The target is an Emp24/gp25L/p24 family protein from Chloroflexota. Its site consists mainly of β-strands and adjoining loops, with a mixture of nonpolar, polar and charged side chains. All structures and outcomes described here are computed predictions, and none has been tested experimentally.

Target sequence: MFFLSGCFLISGAVESTDSTPDGGNVYVGFVSAEGNDTRTVTTNFPNQTLEVTVFAQNQNGQMRVEILDTQNSVSLVVDGQAEEQARVGTVQTNAAGEFRYRVRTTGAQRGAFQILYQPTNG

Starting design, a 66-residue helical minibinder: DDEKRNMINMFLSFMKHKLEEYFGYELTEEEEELLVEFLEGMDIEEIADATRDFQRFIRRYKEENQ

Predicted complex (target, then binder):
């Protein structure tokens, strides 16, 4: 669909998600990725500020990972490089415990990103 | 493989960030090499479990020291 923001092509993907009372983990590894994707993360932490640690690396091409609240305000941006990049920030969840991430790629190859989150107040 | 290596590197980086933030401890290069060797002996599921256990440890530390 040429009009839709669902134009995200990923191959060789390994995805792992985990959500516990203590925090959560989103991992995506891939051989190649092209395009943009926005996904909602449903956490066990409604109406809270979460500490978020984001890792990103890709051997070729470009990849950007953004953390957003449900009003699409960007709170953290990580650009992948061959050497792993890391950033720490925060995000506010809504009443359903949701925040979002957006991955933007242009010819990204042999990469991965990881989003680790947990409550800031214990 | 590339996936396991990525997971090991990201977990090590996560530990390094949290150890510095909460304990002021900086891993030495030798300690990092030993941790990588240890983690390479795990499968992908064990590495994921270790990440979960480390998050639990950090949260308990925060609760006990807040």
């Amino acid at each position: 669909m040429f009009f839709l923001s669902g134009c995200f092509l990923i191959s060789g993907a390994v995805e792992s998600t985990d959500s516990t009372p203590d925090g959560g983990n989103v991992y995506v590894g891939f051989v190649s990725a092209e395009g943009n994707d926005t996904r909602t993360v449903t956490t066990n932490f409604p109406n809270q500020t979460l500490e978020v640690t984001v890792f990103a690396q890709n051997q070729n091409g470009q990849m950007r990972v953004e953390i957003l609240d449900t009003q699409n305000s960007v709170s953290l941006v990580v650009d992948g490089q061959a050497e792993e990049q890391a950033r720490v920030g925060t995000v506010q969840t809504n009443a359903a415990g949701e925040f979002r991430y957006r991955v933007r790629t242009t010819g990204a190859q042999r990469g991965a990103f990881q989003i680790l989150y947990q409550p800031t107040n214990g | 493989d590339d996936e396991k290596r990525n997971m090991i590197n990201m977990f090590l980086s996560f530990m390094k960030h949290k150890l510095e933030e909460y304990f002021g401890y900086e891993l030495t290069e030798e300690e990092e090499e030993l941790l990588v060797e240890f983690l390479e002996g795990m499968d992908i599921e064990e590495i994921a479990d270790a990440t979960r256990d480390f998050q639990r440890f950090i949260r308990r530390y925060k609760e006990e020291n807040q």

The binder meets the site through helix 1, which includes positions 2 to 22, and helix 3, which includes positions 44 to 63. Each trial mutates the incumbent, the best design so far. Mutated residues always belong to the binder, and the partners they contact belong to the target.

Trial 1 introduces Met7→Gly + Ile44→Tyr + Glu63→Arg. Met7 rests on target Tyr27 and Glu63 on Gly122, while Ile44 has no steady partner. For this binder, predicted association is strongly disfavored relative to the starting design. No reliable binding pose emerges, possibly because glycine removes the packing on the target's aromatic ring and destabilizes helix 1.

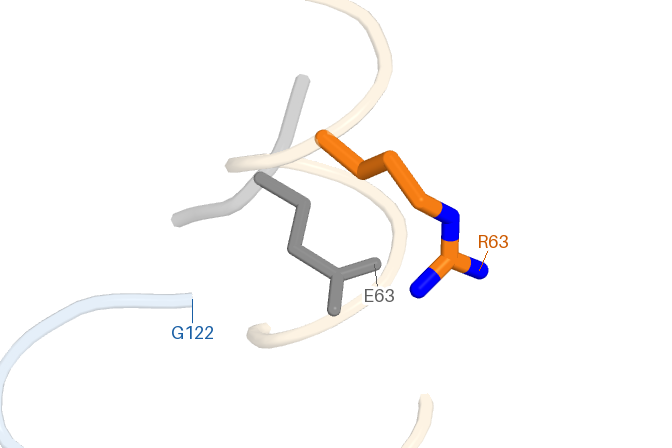
Glu63→Arg is shown with target Gly122, with the old side chain in gray, the new one in orange and the target in blue. Each close-up shows one of several predicted models, with close polar atoms joined by dashes; the text follows the consensus of the predictions, so the two can differ.

Trial 2 tests Ala48→Asn + Thr51→Ile + Arg59→Met. Ala48 lacks a steady contact, and Thr51 grazes target Asn25 and Leu116. Arg59 hydrogen-bonds to the Pro21 backbone and lies against Asp22, Pro119 and Gly122. With these mutations, the binder is predicted to bind more tightly, and it becomes the incumbent. Asn48 hydrogen-bonds to target Ser16 and Asn25, Ile51 packs against Asn25, and Met59 meets Asp22, Gln118 and Pro119. The added contacts plausibly anchor helix 3 more firmly.

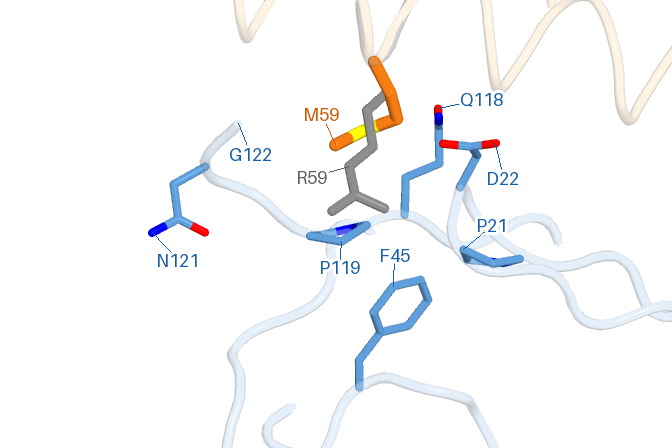
Arg59→Met is shown with target Pro21, Asp22, Gln118, Pro119 and Gly122.

Trial 3 combines Ser13→Lys + Arg52→Thr + Gln55→His + Met59→Ile. Ser13 touches target Phe55 and hydrogen-bonds to Glu84, and Arg52 forms a salt bridge with Asp18. Gln55 hydrogen-bonds to the Gly24 and Tyr117 backbone, and Met59 sits against Asp22, Gln118 and Pro119. Following these changes, modelled binding is greatly reduced. The binder cannot be placed reliably, perhaps because several polar anchors change at once.

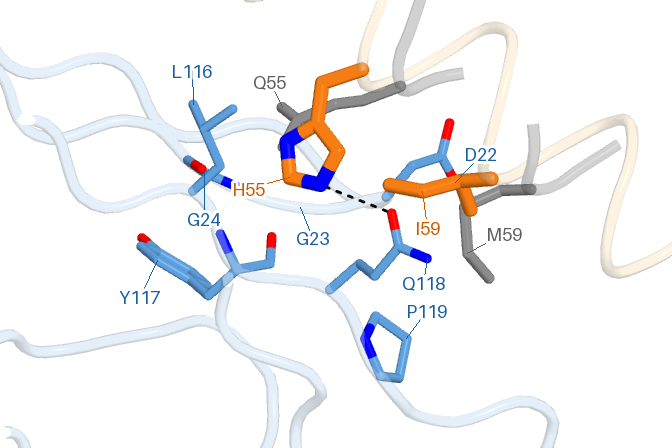
Gln55→His + Met59→Ile is shown with target Asp22 to Gly24 and Leu116 to Pro119.

Trial 4 makes Met10→Glu + Phe11→Trp + Arg56→Val + Glu63→Ala. Met10 nestles among target Tyr27, Phe55, Ala56, Ala112, Phe113 and Gln114, and Arg56 pairs with Asp22. Phe11 and Glu63 only brush Gln114 and Gly122, respectively. Computed association is heavily disfavored relative to the incumbent, and the pose is uncertain. Placing a carboxylate in the largely nonpolar surroundings of position 10 is a likely cost.

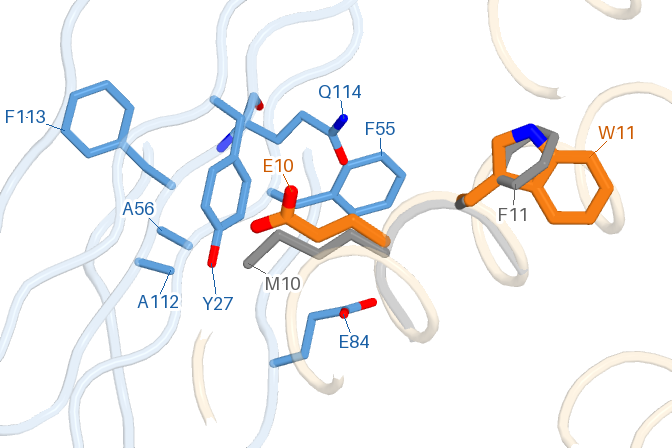
Met10→Glu + Phe11→Trp is overlaid on the earlier pose near target Tyr27, Phe55 and Gln114.

Trial 5 applies Lys18→Glu + Gln55→Leu + Glu63→Leu. Lys18 forms a salt bridge with target Glu51, Gln55 bonds to the target backbone, and Glu63 grazes Gly122. The resulting binder is expected to bind far less tightly. Its contacts are unresolved, but Glu18 could repel target Glu51, and a leucine side chain cannot supply glutamine's hydrogen bonds.

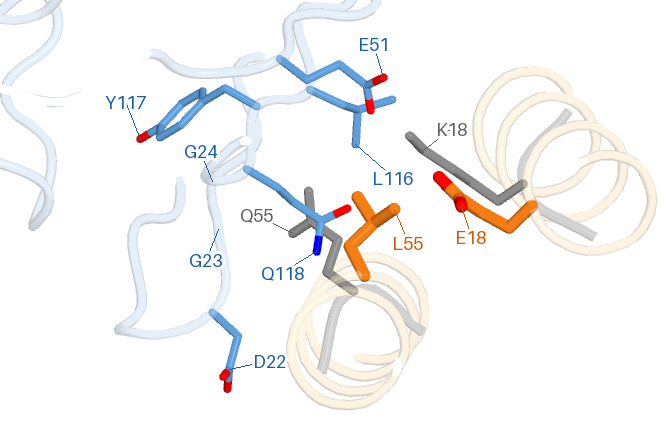
Gln55→Leu + Lys18→Glu is overlaid on the earlier pose near target Gly24, Glu51 and Tyr117.

Trial 6 pairs Ile51→Val + Arg56→Met. Ile51 leans on target Asn25, and Arg56 forms a salt bridge with Asp22. After these mutations, predicted binding falls sharply, with no dependable pose. Valine has less reach and methionine has no charge to offer the aspartate, so either could contribute.

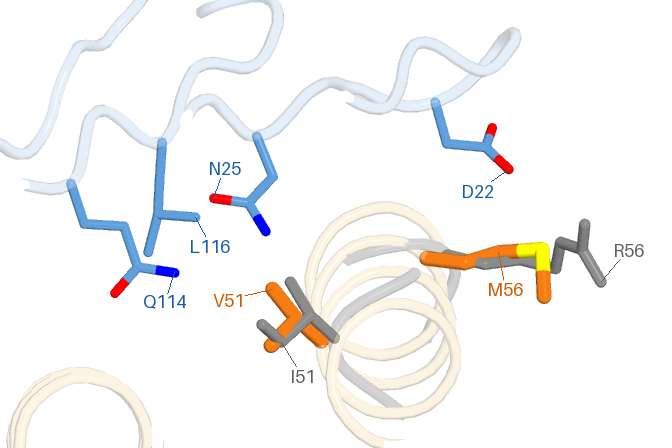
Ile51→Val + Arg56→Met is shown with target Asp22, Asn25, Gln114 and Leu116.

Trial 7 introduces Glu3→Val + Met7→Val + Phe14→Leu + Lys62→Tyr. Glu3 touches target Val14 and Gly29 and hydrogen-bonds to Tyr27 and Phe30, while Met7 rests on Tyr27. Phe14 covers target Thr53, Phe55 and Leu116, and Lys62 bonds to the Pro119 and Thr120 backbone. For this variant, modelled association is strongly disfavored. No clear pose is found; the valines, which suit helices poorly, and the loss of a ring may loosen the packing of helix 1.

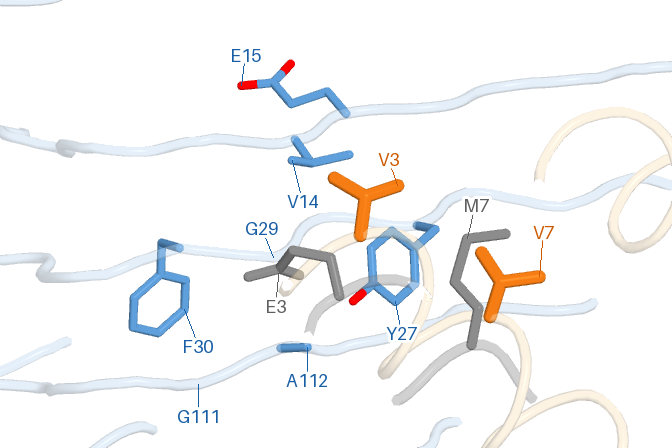
Glu3→Val + Met7→Val is overlaid on the earlier pose near target Val14, Tyr27, Gly29 and Phe30.

Trial 8 tests Met10→Leu + Phe14→His, at two residues that both press against target Phe55 and its neighbors. With this pair, the binder is predicted to bind much less tightly, and its placement is uncertain. Branched leucine may fit poorly where flexible methionine lies, and histidine is smaller and more polar than phenylalanine.

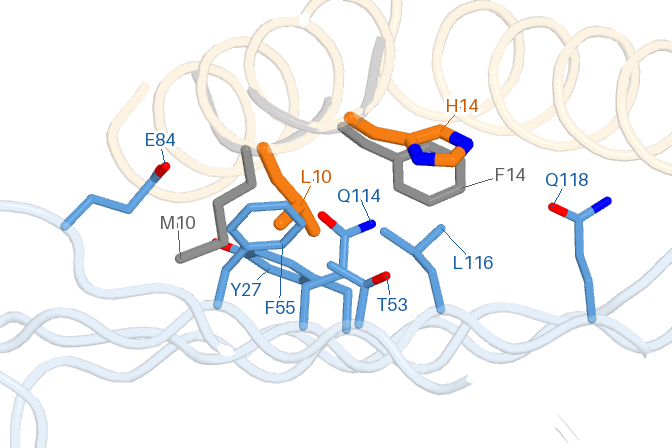
Met10→Leu + Phe14→His is overlaid on the earlier pose near target Tyr27, Thr53, Phe55 and Leu116.

Trial 9 combines Glu3→Tyr + Lys18→Leu + Gln55→Ser. Glu3 contacts the target strands around Val14 and Tyr27, Lys18 pairs with Glu51, and Gln55 bonds to Gly24 and Tyr117. Following these mutations, computed binding is greatly reduced. No pose is trustworthy, but serine is probably too short to replace glutamine, and tyrosine may crowd the strands.

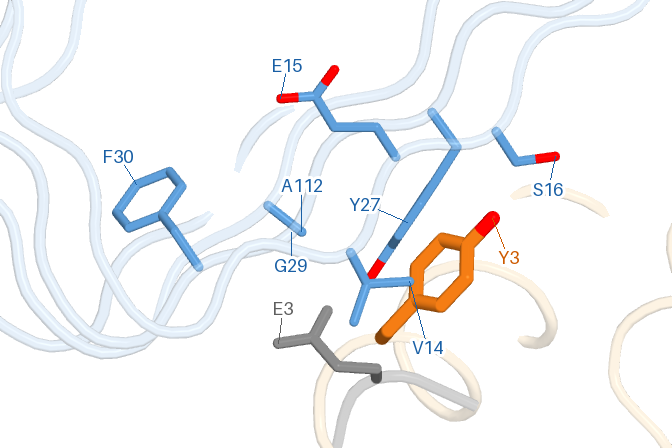
Glu3→Tyr is overlaid on the earlier pose near target Val14, Tyr27, Gly29 and Phe30.

Trial 10 makes His17→Val + Arg52→His. His17 touches target Val88, while Arg52 forms its salt bridge with Asp18 and rests on Thr20. Predicted association is disfavored relative to the incumbent. Val17 has no steady partner, whereas His52 still touches Asp18 and Thr20, with a hydrogen bond replacing the salt bridge. The lost charge pair or the lost Val88 contact could explain the decline.

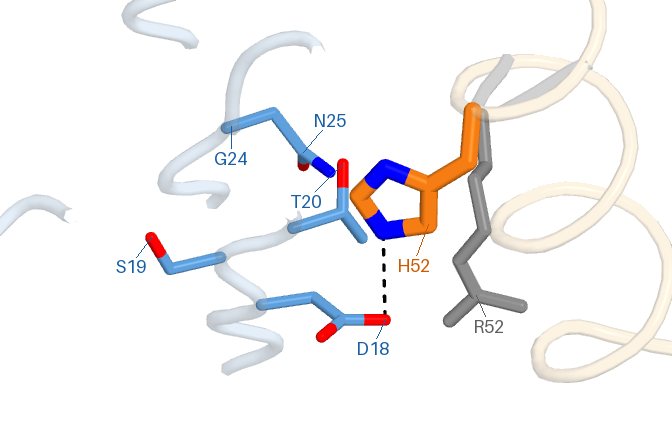
Arg52→His is shown with target Asp18, Ser19 and Thr20.

Trial 11 applies Met7→Gln + Arg52→Asp, at residues that contact target Tyr27 and Asp18, respectively. This binder is expected to bind far less tightly and has no well-defined pose. Asp52 would face a like charge, and glutamine offers the aromatic ring a more polar partner.

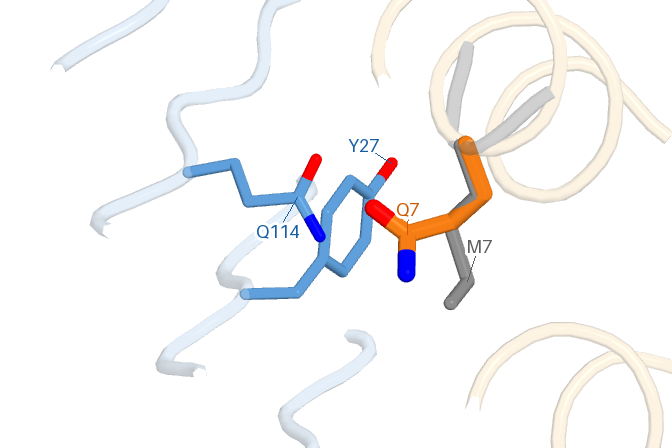
Met7→Gln is overlaid on the earlier pose near target Tyr27 and Gln114.

Trial 12 pairs Asp2→Glu + Glu3→Ile. In the incumbent, Asp2 has no steady contact, while Glu3 touches target Val14 and Gly29 and hydrogen-bonds to Tyr27 and Phe30. After these changes, modelled binding is greatly enhanced, and both are carried forward. Glu2 forms a salt bridge with target Arg110, and Ile3 packs against Val14, Tyr27, Gly29 and Phe30 while keeping its backbone hydrogen bond to Tyr27. Binder Met7 gains a backbone bond to Tyr27, and binder Ile44 now meets Val14. The longer acid probably reaches the arginine more easily, and isoleucine appears to suit this nonpolar patch.

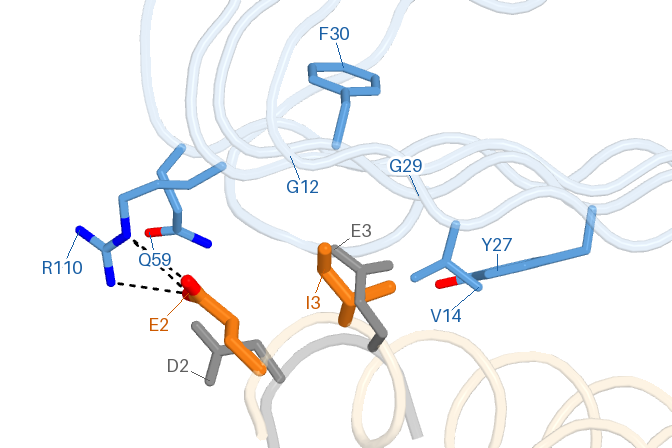
Glu3→Ile + Asp2→Glu is shown with target Val14, Tyr27, Gly29, Phe30 and Arg110.

Trial 13 tests Phe14→Tyr + Lys18→Gln. Phe14 covers target Thr53, Phe55 and Leu116, and Lys18 pairs with Glu51. For this binder, predicted association is favored over the incumbent, which it replaces. Tyr14 keeps the same partners, while Gln18 gives up the salt bridge and only brushes Glu51 and Gln118. These contacts do not explain the gain.

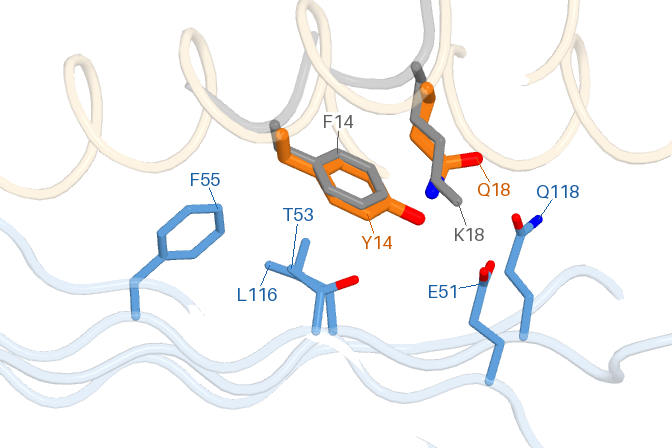
Phe14→Tyr + Lys18→Gln is shown with target Glu51, Thr53, Phe55, Leu116 and Gln118.

Trial 14 introduces Gln18→His + Arg52→Ser + Arg56→Val. Gln18 lightly touches target Glu51 and Gln118, and the arginines pair with Asp18 and Asp22. With these mutations, the binder is computed to bind much less tightly. It cannot be positioned reliably, plausibly because helix 3 loses its salt bridges.

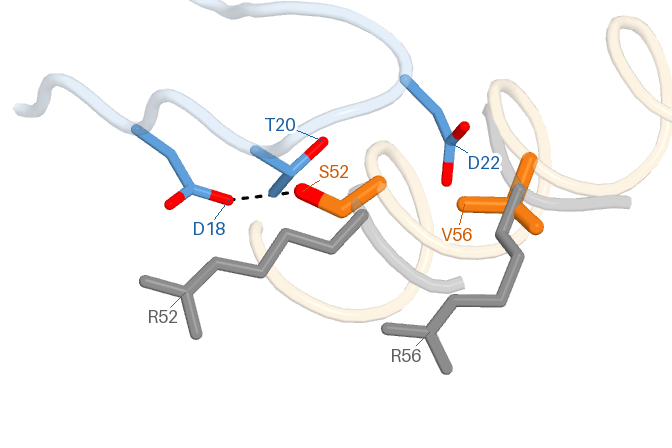
Arg52→Ser + Arg56→Val is shown with target Asp18, Thr20 and Asp22.

Trial 15 makes Asn6→Thr + Met7→Gly. Asn6 hydrogen-bonds to target Gln57, and Met7 lies against Tyr27. Predicted binding is sharply reduced, leaving the pose unresolved. As in trial 1, glycine may cost both packing and helix stability.

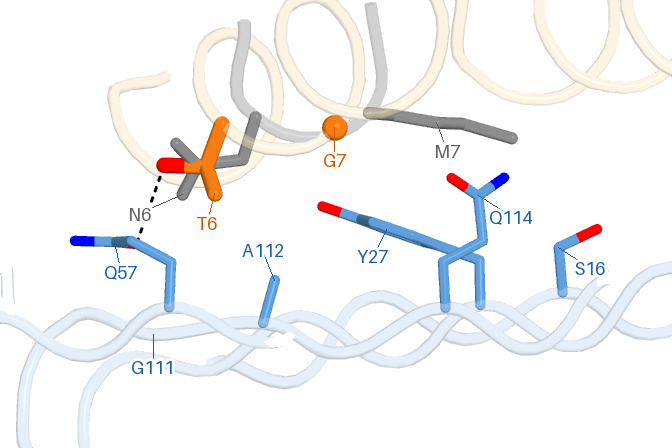
Asn6→Thr + Met7→Gly is shown with target Tyr27, Gln57 and Ala112.

Trial 16 combines Arg56→Glu + Lys62→Asp + Glu63→Ala. Arg56 pairs with target Asp22, Lys62 bonds to the Pro119 backbone, and Glu63 touches Gly122. Modelled association is heavily disfavored, and no reliable pose results. Glu56 probably repels target Asp22, and aspartate cannot replace lysine as a hydrogen-bond donor.

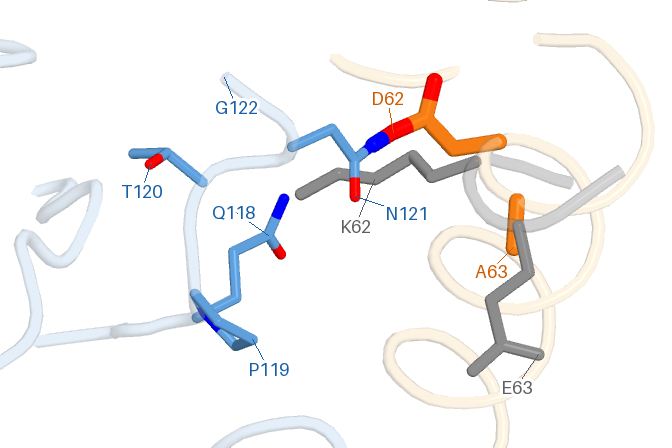
Lys62→Asp + Glu63→Ala is shown with target Gln118 to Gly122.

Trial 17 applies Tyr14→Leu + Tyr22→His + Gln66→Met. Tyr14 covers target Thr53, Phe55 and Leu116, whereas Tyr22 only grazes Glu51, and Gln66, in the binder's tail, brushes Asn121 and Gly122. This binder is expected to bind far less tightly. Its contacts are uncertain, but the lost ring at position 14 is the likeliest cause, since the other positions are peripheral.

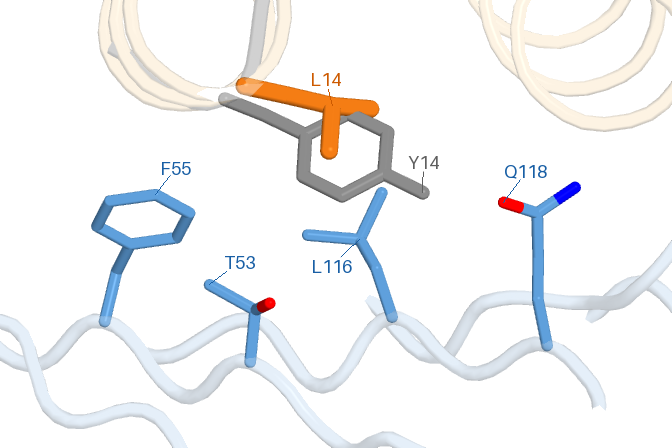
Tyr14→Leu is overlaid on the earlier pose near target Thr53, Phe55, Leu116 and Gln118.

Trial 18 tests Asn6→Thr + Glu21→Lys + Asp43→Asn + Ile44→Tyr. Asn6 bonds to target Gln57, Glu21 sits near the like-charged Glu51, loop residue Asp43 has no steady partner, and Ile44 touches Val14. Following these mutations, predicted binding is enhanced, and the variant becomes the incumbent. Lys21 forms a salt bridge with Glu51, Tyr44 keeps the Val14 contact, Thr6 loses the hydrogen bond, and Asn43 remains unengaged. Turning repulsion into attraction is the most plausible benefit. Thr6 and Tyr44 are tolerated here, which casts further suspicion on Met7→Gly in trials 1 and 15.

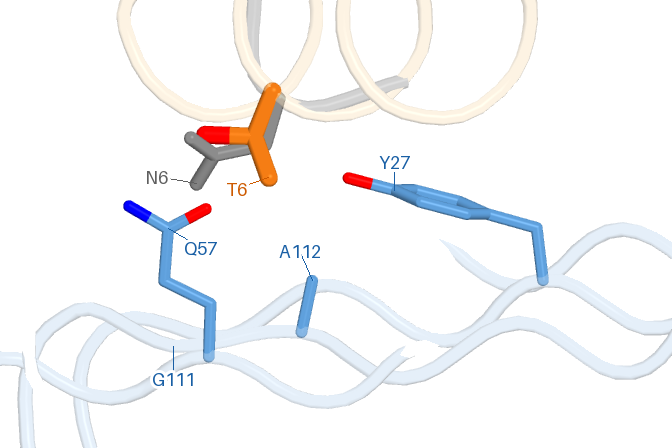
Asn6→Thr is shown with target Tyr27, Gln57, Gly111 and Ala112.

Trial 19 introduces Glu2→Arg + Met10→Leu + Tyr14→Leu + Arg52→Phe. Glu2 and Arg52 pair with target Arg110 and Asp18, while Met10 and Tyr14 both rest on Phe55. For this binder, computed association is strongly disfavored relative to the incumbent. No dependable pose is found, probably because the mutations remove salt bridges and reshape the nonpolar packing together.

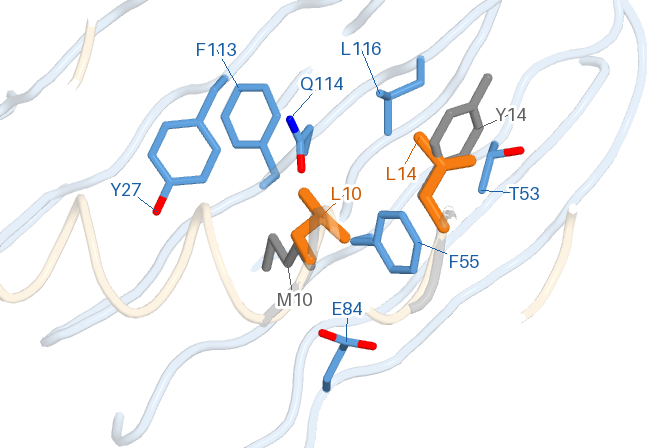
Met10→Leu + Tyr14→Leu is overlaid on the earlier pose near target Thr53, Phe55, Phe113 and Leu116.

The best design is that of trial 18, which also retains the mutations of trials 2, 12 and 13. Its predicted binding is far better than that of the start, and its interface is modelled with confidence.

Final sequence: DEIKRTMINMFLSYMKHQLEKYFGYELTEEEEELLVEFLEGMNYEEINDAIRDFQRFIMRYKEENQ

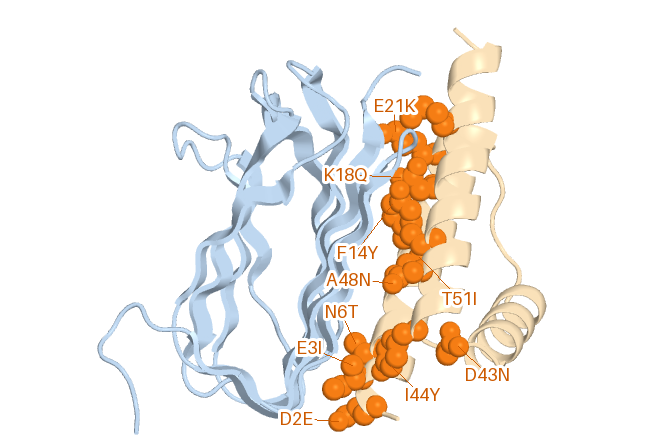
The final complex is shown with the target in pale blue, the binder in pale orange and the side chains that differ from the start as orange spheres.

No mutation is tested alone, so the preferences of individual positions are inferred. On helix 1, the predictions favor a largely nonpolar face: isoleucine at position 3 against target Val14 and Phe30, methionine at 7 on Tyr27, and methionine at 10 with an aromatic ring at 14 around Phe55. Complementary charges flank this face, with glutamate at 2 for target Arg110 and lysine at 21 for Glu51. On helix 3, they favor asparagine at 48 and isoleucine at 51 near target Asn25, arginines at 52 and 56 for Asp18 and Asp22, methionine at 59 against Pro119, and glutamine at 55 and lysine at 62 to bond with the target backbone. They disfavor designs that put glycine at 7, a charge at 10 or leucine at 10 or 14, that replace the glutamine at 55, or that neutralize or reverse the charges facing the target's aspartates.